The site posed a mixed problem: a greasy, aromatic patch that had to be covered, with a rim of positive charge that had to be satisfied by the same small binder. The target was a DUF1579 domain-containing protein from Burkholderiales, possibly one domain of a longer chain, and the binder was an 83-residue minibinder. Everything reported here, structures and rankings alike, was predicted by computation; nothing was measured.

Target: MKLRSMAAAIFVAIAWPALAQPIDGRGGRFEDDLISNMEGRWSVTRQIRGTTVHNELNASWALAHQFLQVHMKDTQVPARYEALVLIGYVYSSQEYVAHWTDSFGAKFSAVGRGKRTGNMIEFRFEYPDGPFFNTFTWDPLSKTWQLRMESQASDGKRSLFAVDTLQRL
Starting binder: LKLKLSDDDEEMSRQALEAMREFLEENPPDEDNEDLRKLIEEVLKKAEEDAADTGKPPKVSTAAKMEFLYLAMVYESKQEAKQ

Predicted structure:
């Protein structure tokens, strides 16, 4: 009894379950050393077809720390563009997932998926005429994010939609 | 500007092209819509060429639809702010 209850119960209960890899649906928190860098308030400078557009971005943990909520809103008054994005992680497939909703309305809402490469996550969104990519890149030296948005044609050629630079407020 | 979207891609393209033509008619060139007007003219020209080449109804890519919607929202905000 003493040997089993001292050694097995303590190490099995404390070490084994607590050190096990996270699994989907078991609660816990989405903890990530890359995406956590986006938490807080940011100035967004967007370049799209020669036009410069400004947004304010606010990112915070939501839904019991299961998602990073990213809210983007045009700084013009009145603002017509606004986006609300939930970024989470699927442990079984080792993928980030982005639920993207914005002022285009529900018809254009989509789920993007991507894996981390270094300081970069490329989210792929499927559309009838080809994929769309939202690529987040962290620069640890400048402490800025870039969001690069691209479409891809059936011949595999990518076209630039927009590039955002995020600077912390 | 209000773009009405449909349940199928062909109808969505038709409505987008109609909205683009209406934009050009209702909004004369100004300092805030130059890039948007250029996008519209490029999309309309390509749609006409593709329809002529294929004999099928013209289509607008998802990226072009989103680009138009986005730039139109930006332009409309600028026009309202001037009031």
């Amino acid at each position: 009894m003493k040997l089993r209850s001292m050694a097995a119960a303590i190490f099995v209960a404390i070490a084994w379950p607590a050190l096990a890899q996270p699994i989907d649906g078991r609660g816990g928190r989405f903890e990530d050393d890359l995406i956590s860098n986006m938490e807080g308030r940011w100035s967004v400078t967007r370049q799209i077809r020669g036009t410069t557009v400004h947004n304010e971005l606010n990112a915070s943990w939501a839904l019991a720390h299961q998602f990073l909520q990213v809210h983007m809103k045009d700084t013009q008054v009145p603002a017509r563009y606004e986006a609300l994005v939930l970024i989470g992680y699927v442990y079984s497939s080792q993928e980030y997932v982005a639920h993207w909703t914005d002022s285009f309305g529900a018809k254009f809402s989509a789920v993007g998926r991507g894996k981390r490469t270094g300081n970069m996550i490329e989210f792929r969104f499927e559309y009838p005429d080809g994929p769309f990519f939202n690529t987040f890149t962290w620069d640890p030296l400048s402490k800025t994010w870039q969001l690069r948005m691209e479409s891809q044609a059936s011949d595999g050629k990518r076209s630039l939609f927009a590039v955002d630079t995020l600077q912390r407020l | 500007l209000k773009l009405k979207l449909s349940d199928d891609d062909e109808e969505m393209s038709r409505q987008a092209l109609e909205a683009m033509r209406e934009f050009l008619e209702e909004n004369p060139p100004d300092e805030d819509n130059e890039d948007l007007r250029k996008l519209i003219e490029e999309v309309l020209k390509k749609a006409e060429e593709d329809a002529a080449d294929t004999g099928k109804p013209p289509k607008v890519s998802t990226a072009a639809k989103m680009e138009f919607l986005y730039l139109a929202m930006v332009y409309e905000s600028k026009q309202e702010a001037k009031q």

On the target, Phe104, Phe108, Phe132, Phe161 and Tyr127 supplied the aromatic surface, while Arg46, Arg49, Arg80 and Lys107 supplied the charge. The starting binder was modelled with helix 3 doing most of the work. Its Met66 sat among four target phenylalanines, its Tyr70 touched both Arg46 and Phe104, and its Glu67 and Glu76 formed salt bridges with Arg49 and Arg80. Helix 2 added Glu42, also bridged to Arg49. This was the first working design.

Trial 1 combined E76L and K78E, two substitutions near the end of helix 3. The pair ranked worse. Binder Glu76 had paired with target Arg80, whereas Leu76 held no lasting contact. Glu78 formed a new salt bridge with Arg80, so the charge had in effect moved two positions along. That shift apparently did not make up for what was lost, including the hydrogen bond from binder Asp35 to target Thr51.

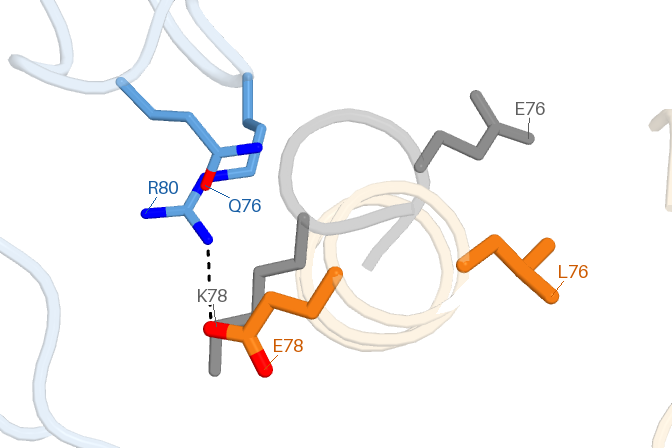
Close-up of E76L and K78E near target Gln76 and Arg80, with the old side chains gray, the new ones orange and the target's residues blue. The close-ups each come from a single predicted structure, whose polar contacts are dashed; the text goes by what most predictions agree on, which may be fewer bonds.

Trial 2 placed E76Y, S77K and K78Y side by side on helix 3. The trio came out far behind in the prediction. Glu76 had bridged to target Arg80, and Ser77 had hydrogen-bonded to the backbone of Pro78 and Arg80. With the substitutions in place, the model found no trustworthy placement for these residues, so there were no new contacts to interpret. Losing the negative charge of Glu76 may have contributed.

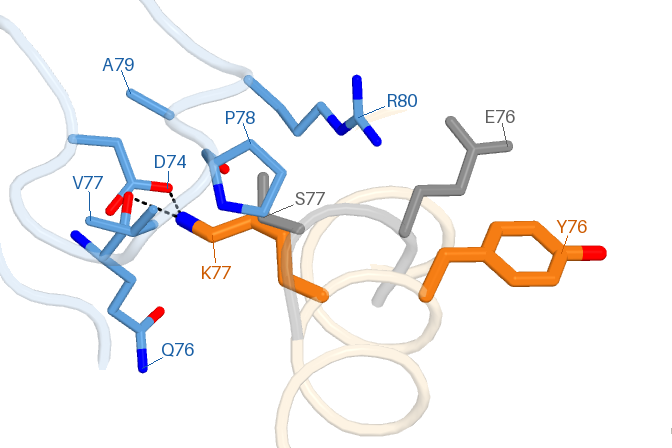
Close-up of E76Y and S77K near target Asp74, Gln76, Pro78 and Arg80.

Trial 3 joined D35N on helix 2 with E67Q and M73R on helix 3. The set ranked better and became the working design. Asn35 kept the hydrogen bond to target Thr51 and added one to the backbone of Gly50. Gln67 gave up the salt bridge with Arg49 but still lay against it, touched Ile48, and hydrogen-bonded to the backbone of Phe161. Arg73 kept only Phe104 of Met73's four contacts. The new polar bonds probably helped, though no variant separated the three substitutions.

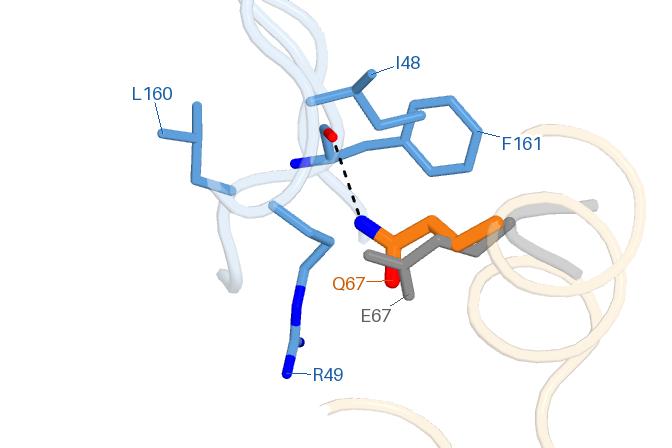
Close-up of E67Q near target Ile48, Arg49, Leu160 and Phe161.

Trial 4 tested N35H on helix 2 with V74M and S77W on helix 3. It ranked far worse. His35 still bonded to the backbone of Arg49 and Gly50 but lost the bond to Thr51. Met74 stayed on Val53 and let go of Arg80, while Trp77 left Arg80 for Val77 and Pro78. The bulk of tryptophan may have been poorly tolerated there, but the shared trial cannot confirm it.

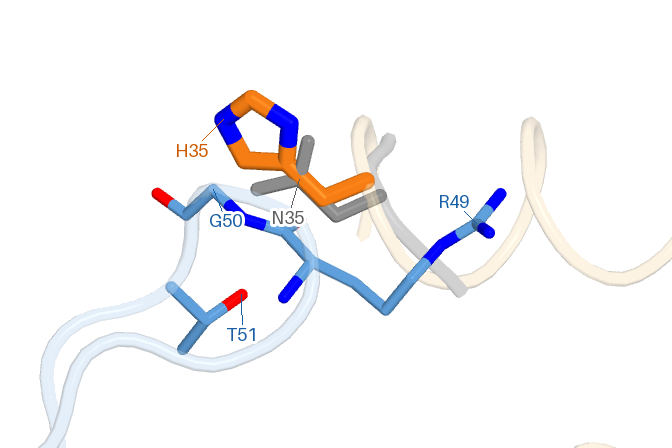
Close-up of N35H near target Arg49, Gly50 and Thr51.

Trial 5 brought together M12Q on helix 1 and Q67Y and V74M on helix 3. The combination was computed to be unfavorable. Met12 had covered target Lys107 and Phe108; the more polar Gln12 only grazed Lys107, a plausible cost. Tyr67 kept Gln67's contacts and added a bond to the backbone of Leu160, and Met74 gained Thr51. Elsewhere, Asn35 lost its hold on Gly50.

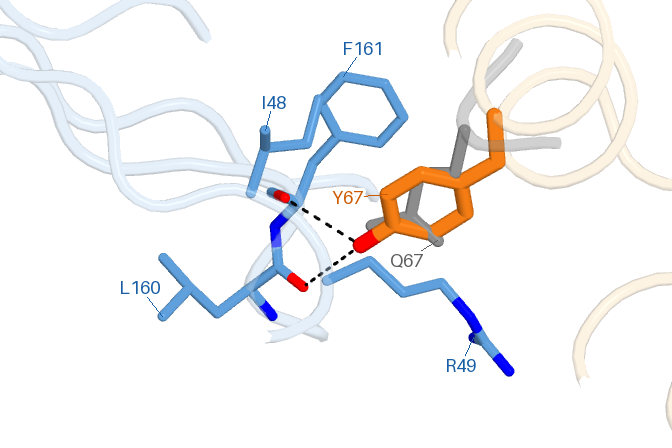
Close-up of Q67Y near target Ile48, Arg49, Leu160 and Phe161.

Trial 6 paired Y70N with R73F, both on helix 3. The result fell far behind the working design. Tyr70 had reached Arg46, Ile48, Val53, Tyr81 and Phe104 on the target. Asn70 kept the hydrogen bond to Arg46 and the contact with Ile48, and nothing more. Phe73 exchanged Phe104 for Arg80. The missing aromatic ring at position 70 was the likelier burden, since two new salt bridges to Arg80, from Glu76 and Glu80, did not rescue the design.

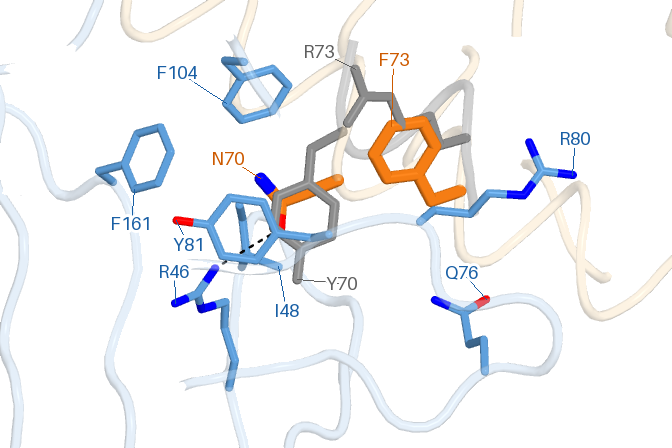
Close-up of Y70N and R73F near target Arg46, Ile48, Arg80, Tyr81 and Phe104.

Trial 7 carried L69M and K78A on helix 3. The pair came out ahead in the prediction, and both substitutions were kept. Leu69 had touched target Phe104 alone; Met69 touched Phe104 and Phe108, perhaps because its longer side chain reached farther. Position 78 had no steady target contact before or after. Binder Thr62 also settled against Tyr127.

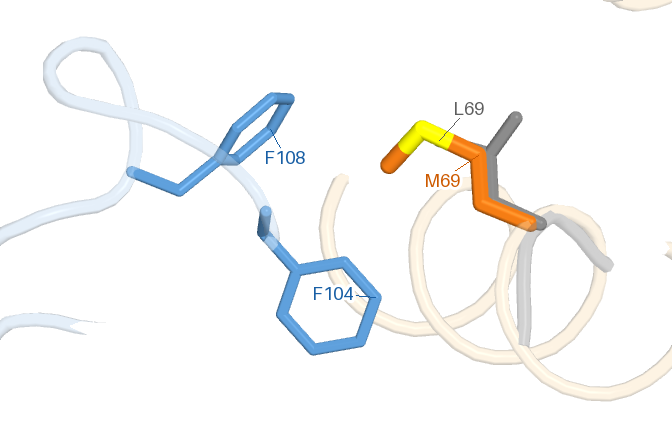
Close-up of L69M near target Phe104 and Phe108.

Trial 8 introduced S13D and A16F on helix 1. They were computed to be favorable and joined the working design. Neither position held a steady target contact, before or after, so direct contacts do not explain the gain. The model did show binder Lys65 newly against Phe108 and Met66 against Phe132, but whether the helix 1 substitutions caused this is unclear.

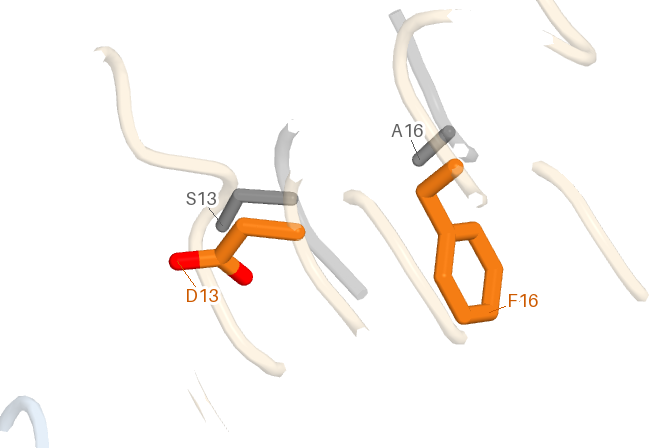
Close-up of S13D and A16F, with no target residue close enough to be drawn.

Trial 9 set L39Q on helix 2 beside S61A in the loop before helix 3. Together they ranked worse. Gln39 stayed against target Arg49 and added a hydrogen bond to its backbone, while position 61 remained at the edge of Asp129. The visible damage was next door: Asn35 lost its contacts with Arg49 and Gly50, including the backbone bond. That loss may have outweighed Gln39's new bond.

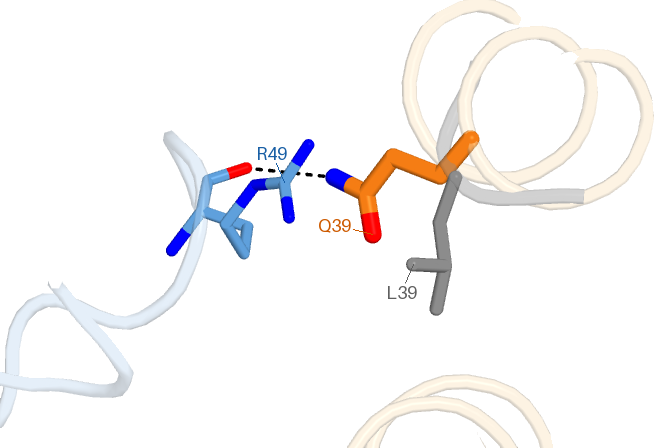
Close-up of L39Q near target Arg49.

Trial 10 coupled M66D with S77T on helix 3. This version ranked far worse. Met66 had lain among Phe104, Phe108, Phe132 and Phe161; Asp66 kept only Phe104 and Phe161. Thr77 still touched Arg80 but dropped Ser77's hydrogen bond to Gln76. A negative charge placed among aromatic rings was probably the heavier penalty.

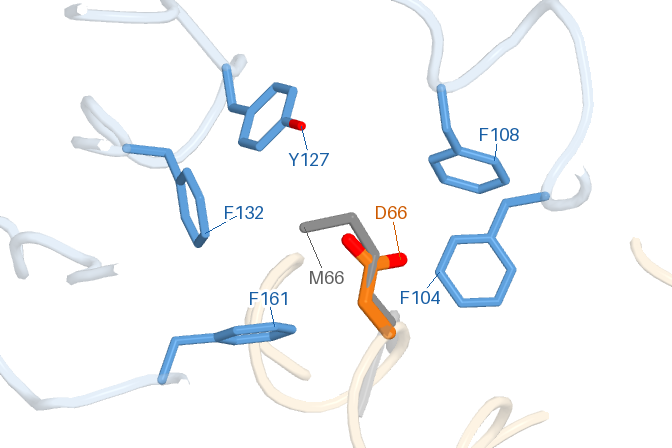
Close-up of M66D near target Phe104, Phe108, Tyr127, Phe132 and Phe161.

Trial 11 exchanged two more helix 3 residues, M66F and L71H. It, too, came out far behind. Phe66 kept all four phenylalanine contacts and added Tyr127, so sheer contact was not lacking. His71 traded Leu71's contact with Thr51 for one with Ile48. Asn35, meanwhile, lost its bonds to Gly50 and Thr51. The larger ring at position 66 may have crowded the fit, but the contacts alone do not settle it.

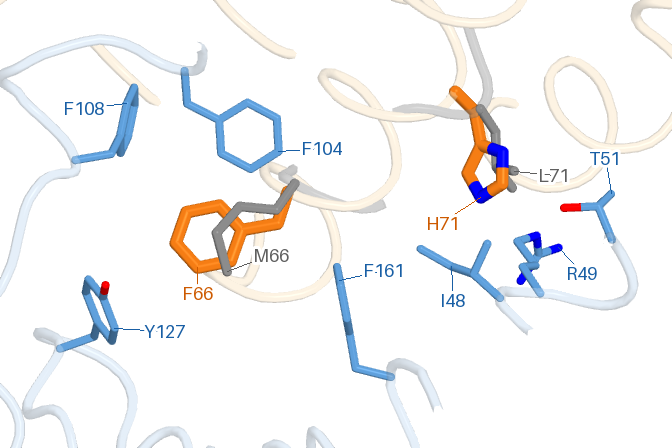
Close-up of M66F and L71H near target Ile48, Arg49, Thr51, Phe104, Phe108 and Tyr127.

Trial 12 combined Y70A and S77N on helix 3. The outcome was unfavorable by computation. Ala70 retained only Phe104 from Tyr70's broad set of contacts and lost the hydrogen bond to Arg46. Asn77, by contrast, bonded to Gln76, Arg80 and the backbone of Pro78. With position 77 gaining contacts, the small side chain at 70 seemed the likelier cause.

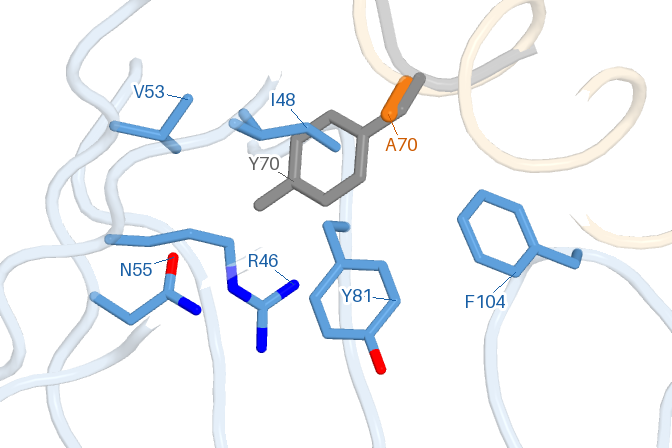
Close-up of Y70A near target Arg46, Ile48, Val53, Asn55, Tyr81 and Phe104.

Trial 13 put M66P and R73F into helix 3. The design ranked far worse. Pro66 held Phe104 and Phe161 but lost Phe108 and Phe132, while Phe73 kept Arg73's contact with Arg80. Tyr70 also gave up Arg46 for bonds to Asn55 and Asp74. Proline usually disturbs a helix, which would fit the wider rearrangement.

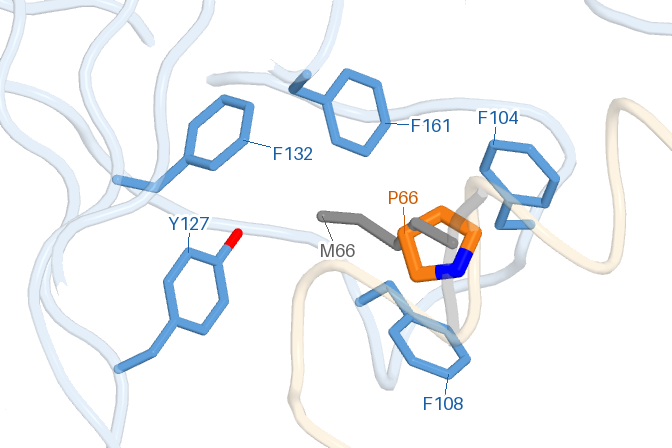
Close-up of M66P near target Phe104, Phe108, Tyr127, Phe132 and Phe161.

Trial 14 made K65L and L71V on helix 3. The prediction placed the pair far behind. Leu65 still touched Phe108, as Lys65 had. Val71 kept Arg49 but lost Thr51, perhaps because it is smaller than leucine. Asn35 also left Arg49, and Val74 left Arg80. New contacts from Ala63 to Phe132 and from Met66 to Tyr127 did not compensate.

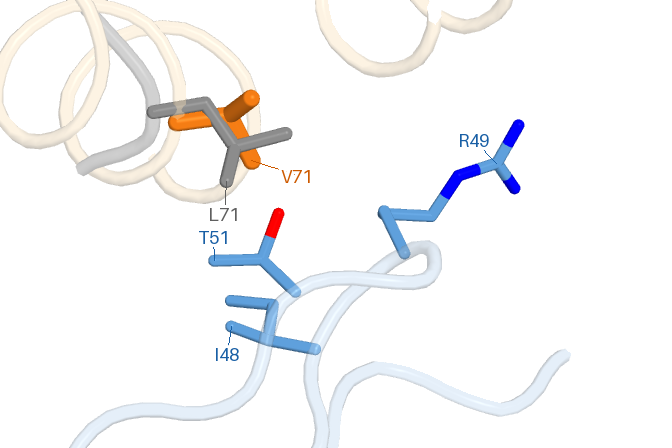
Close-up of L71V near target Ile48, Arg49 and Thr51.

Trial 15 joined E42Q on helix 2 with A63Q and K65L on helix 3. The trio ranked far worse. Gln63 gained several contacts, with hydrogen bonds to Ser151 and to the backbone of Ser151 and Leu160. Leu65, however, lost Phe108, and Gln42 replaced the salt bridge to Arg49 with a hydrogen bond. Removing a negative charge that faced arginine was a likely cost, though not one isolated here.

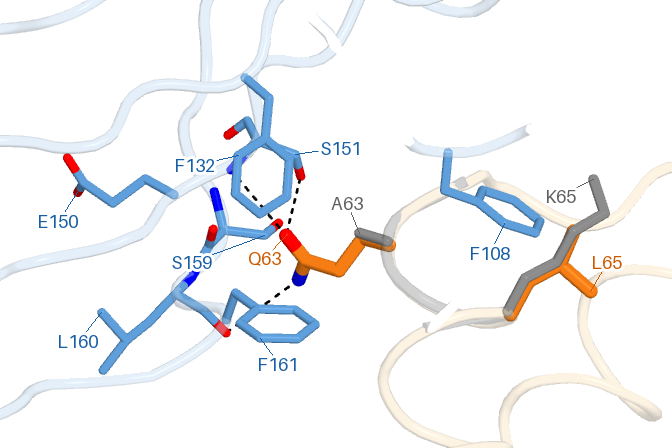
Close-up of A63Q and K65L near target Phe108, Phe132, Ser151, Leu160 and Phe161.

Trial 16 tried Y70K with R73V on helix 3. The two ranked worse. Lys70 bonded to Tyr81 and kept Ile48 and Phe104, but it set a positive charge close to Arg46, where Tyr70 had made a hydrogen bond. Repulsion there is a reasonable inference. Val73 held Arg80 and added Phe104, so it showed no obvious loss of its own.

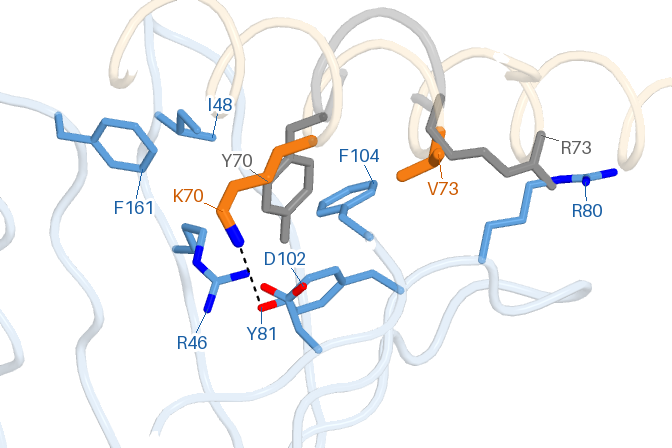
Close-up of Y70K and R73V near target Arg46, Ile48, Arg80, Tyr81 and Phe104.

Trial 17 matched K38D on helix 2 with K65F on helix 3. The design came out far behind. Position 38 stayed at the margin of Arg49, and Phe65 still covered Phe108. Around them, Met12 lost Lys107, Met66 lost Phe132 and Met69 lost Phe108. The bulkier Phe65 may have displaced its neighbors, but the trial could not separate it from K38D.

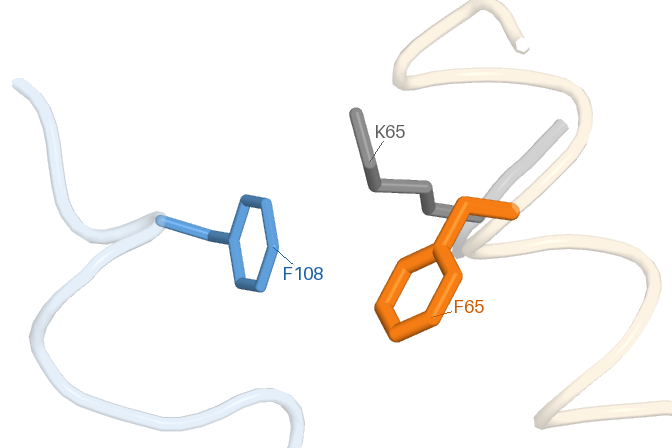
Close-up of K65F near target Phe108.

The best design overall was the one reached in trial 8, carrying D35N, E67Q, M73R, L69M, K78A, S13D and A16F. It ranked far better than the starting binder, with a confidently predicted interface.

Final binder: LKLKLSDDDEEMDRQFLEAMREFLEENPPDEDNENLRKLIEEVLKKAEEDAADTGKPPKVSTAAKMQFMYLARVYESAQEAKQ

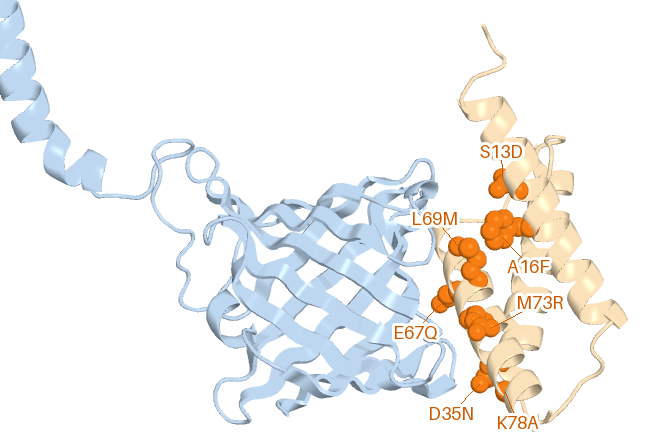
The whole final complex, with the target pale blue, the binder pale orange and the side chains that differ from the start shown as orange spheres.

For this target, the predictions favored a helix 3 that offers flexible, greasy side chains to the phenylalanines. Methionine at 66 outranked aspartate, phenylalanine and proline, each tested with a partner, and methionine at 69 arrived in a favorable pair. Position 70 wanted tyrosine: asparagine, alanine and lysine all fell behind, again in company, and each gave up part of its aromatic and polar reach. Leucine at 71 was preferred over histidine and valine with similar doubt.

Around that core, the predictions favored polar groups matched to the rim: asparagine at 35 for Gly50 and Thr51, glutamine at 67 for the Phe161 backbone, and glutamate at 42 for Arg49. Arginine at 73 belonged to a favorable set, and phenylalanine or valine there appeared only in designs that lost ground. Serine at 77 was best left small, as lysine, tryptophan, threonine and asparagine all came in unfavorable combinations.

What the predictions advise against is charge among the phenylalanines, added positive charge beside Arg46, and extra bulk where the fit is already close. New contacts alone were a poor guide, since several designs gained them and still ranked worse. The helix 1 changes are a reminder of the reverse: they ranked better without touching the target, for reasons the contacts do not reveal.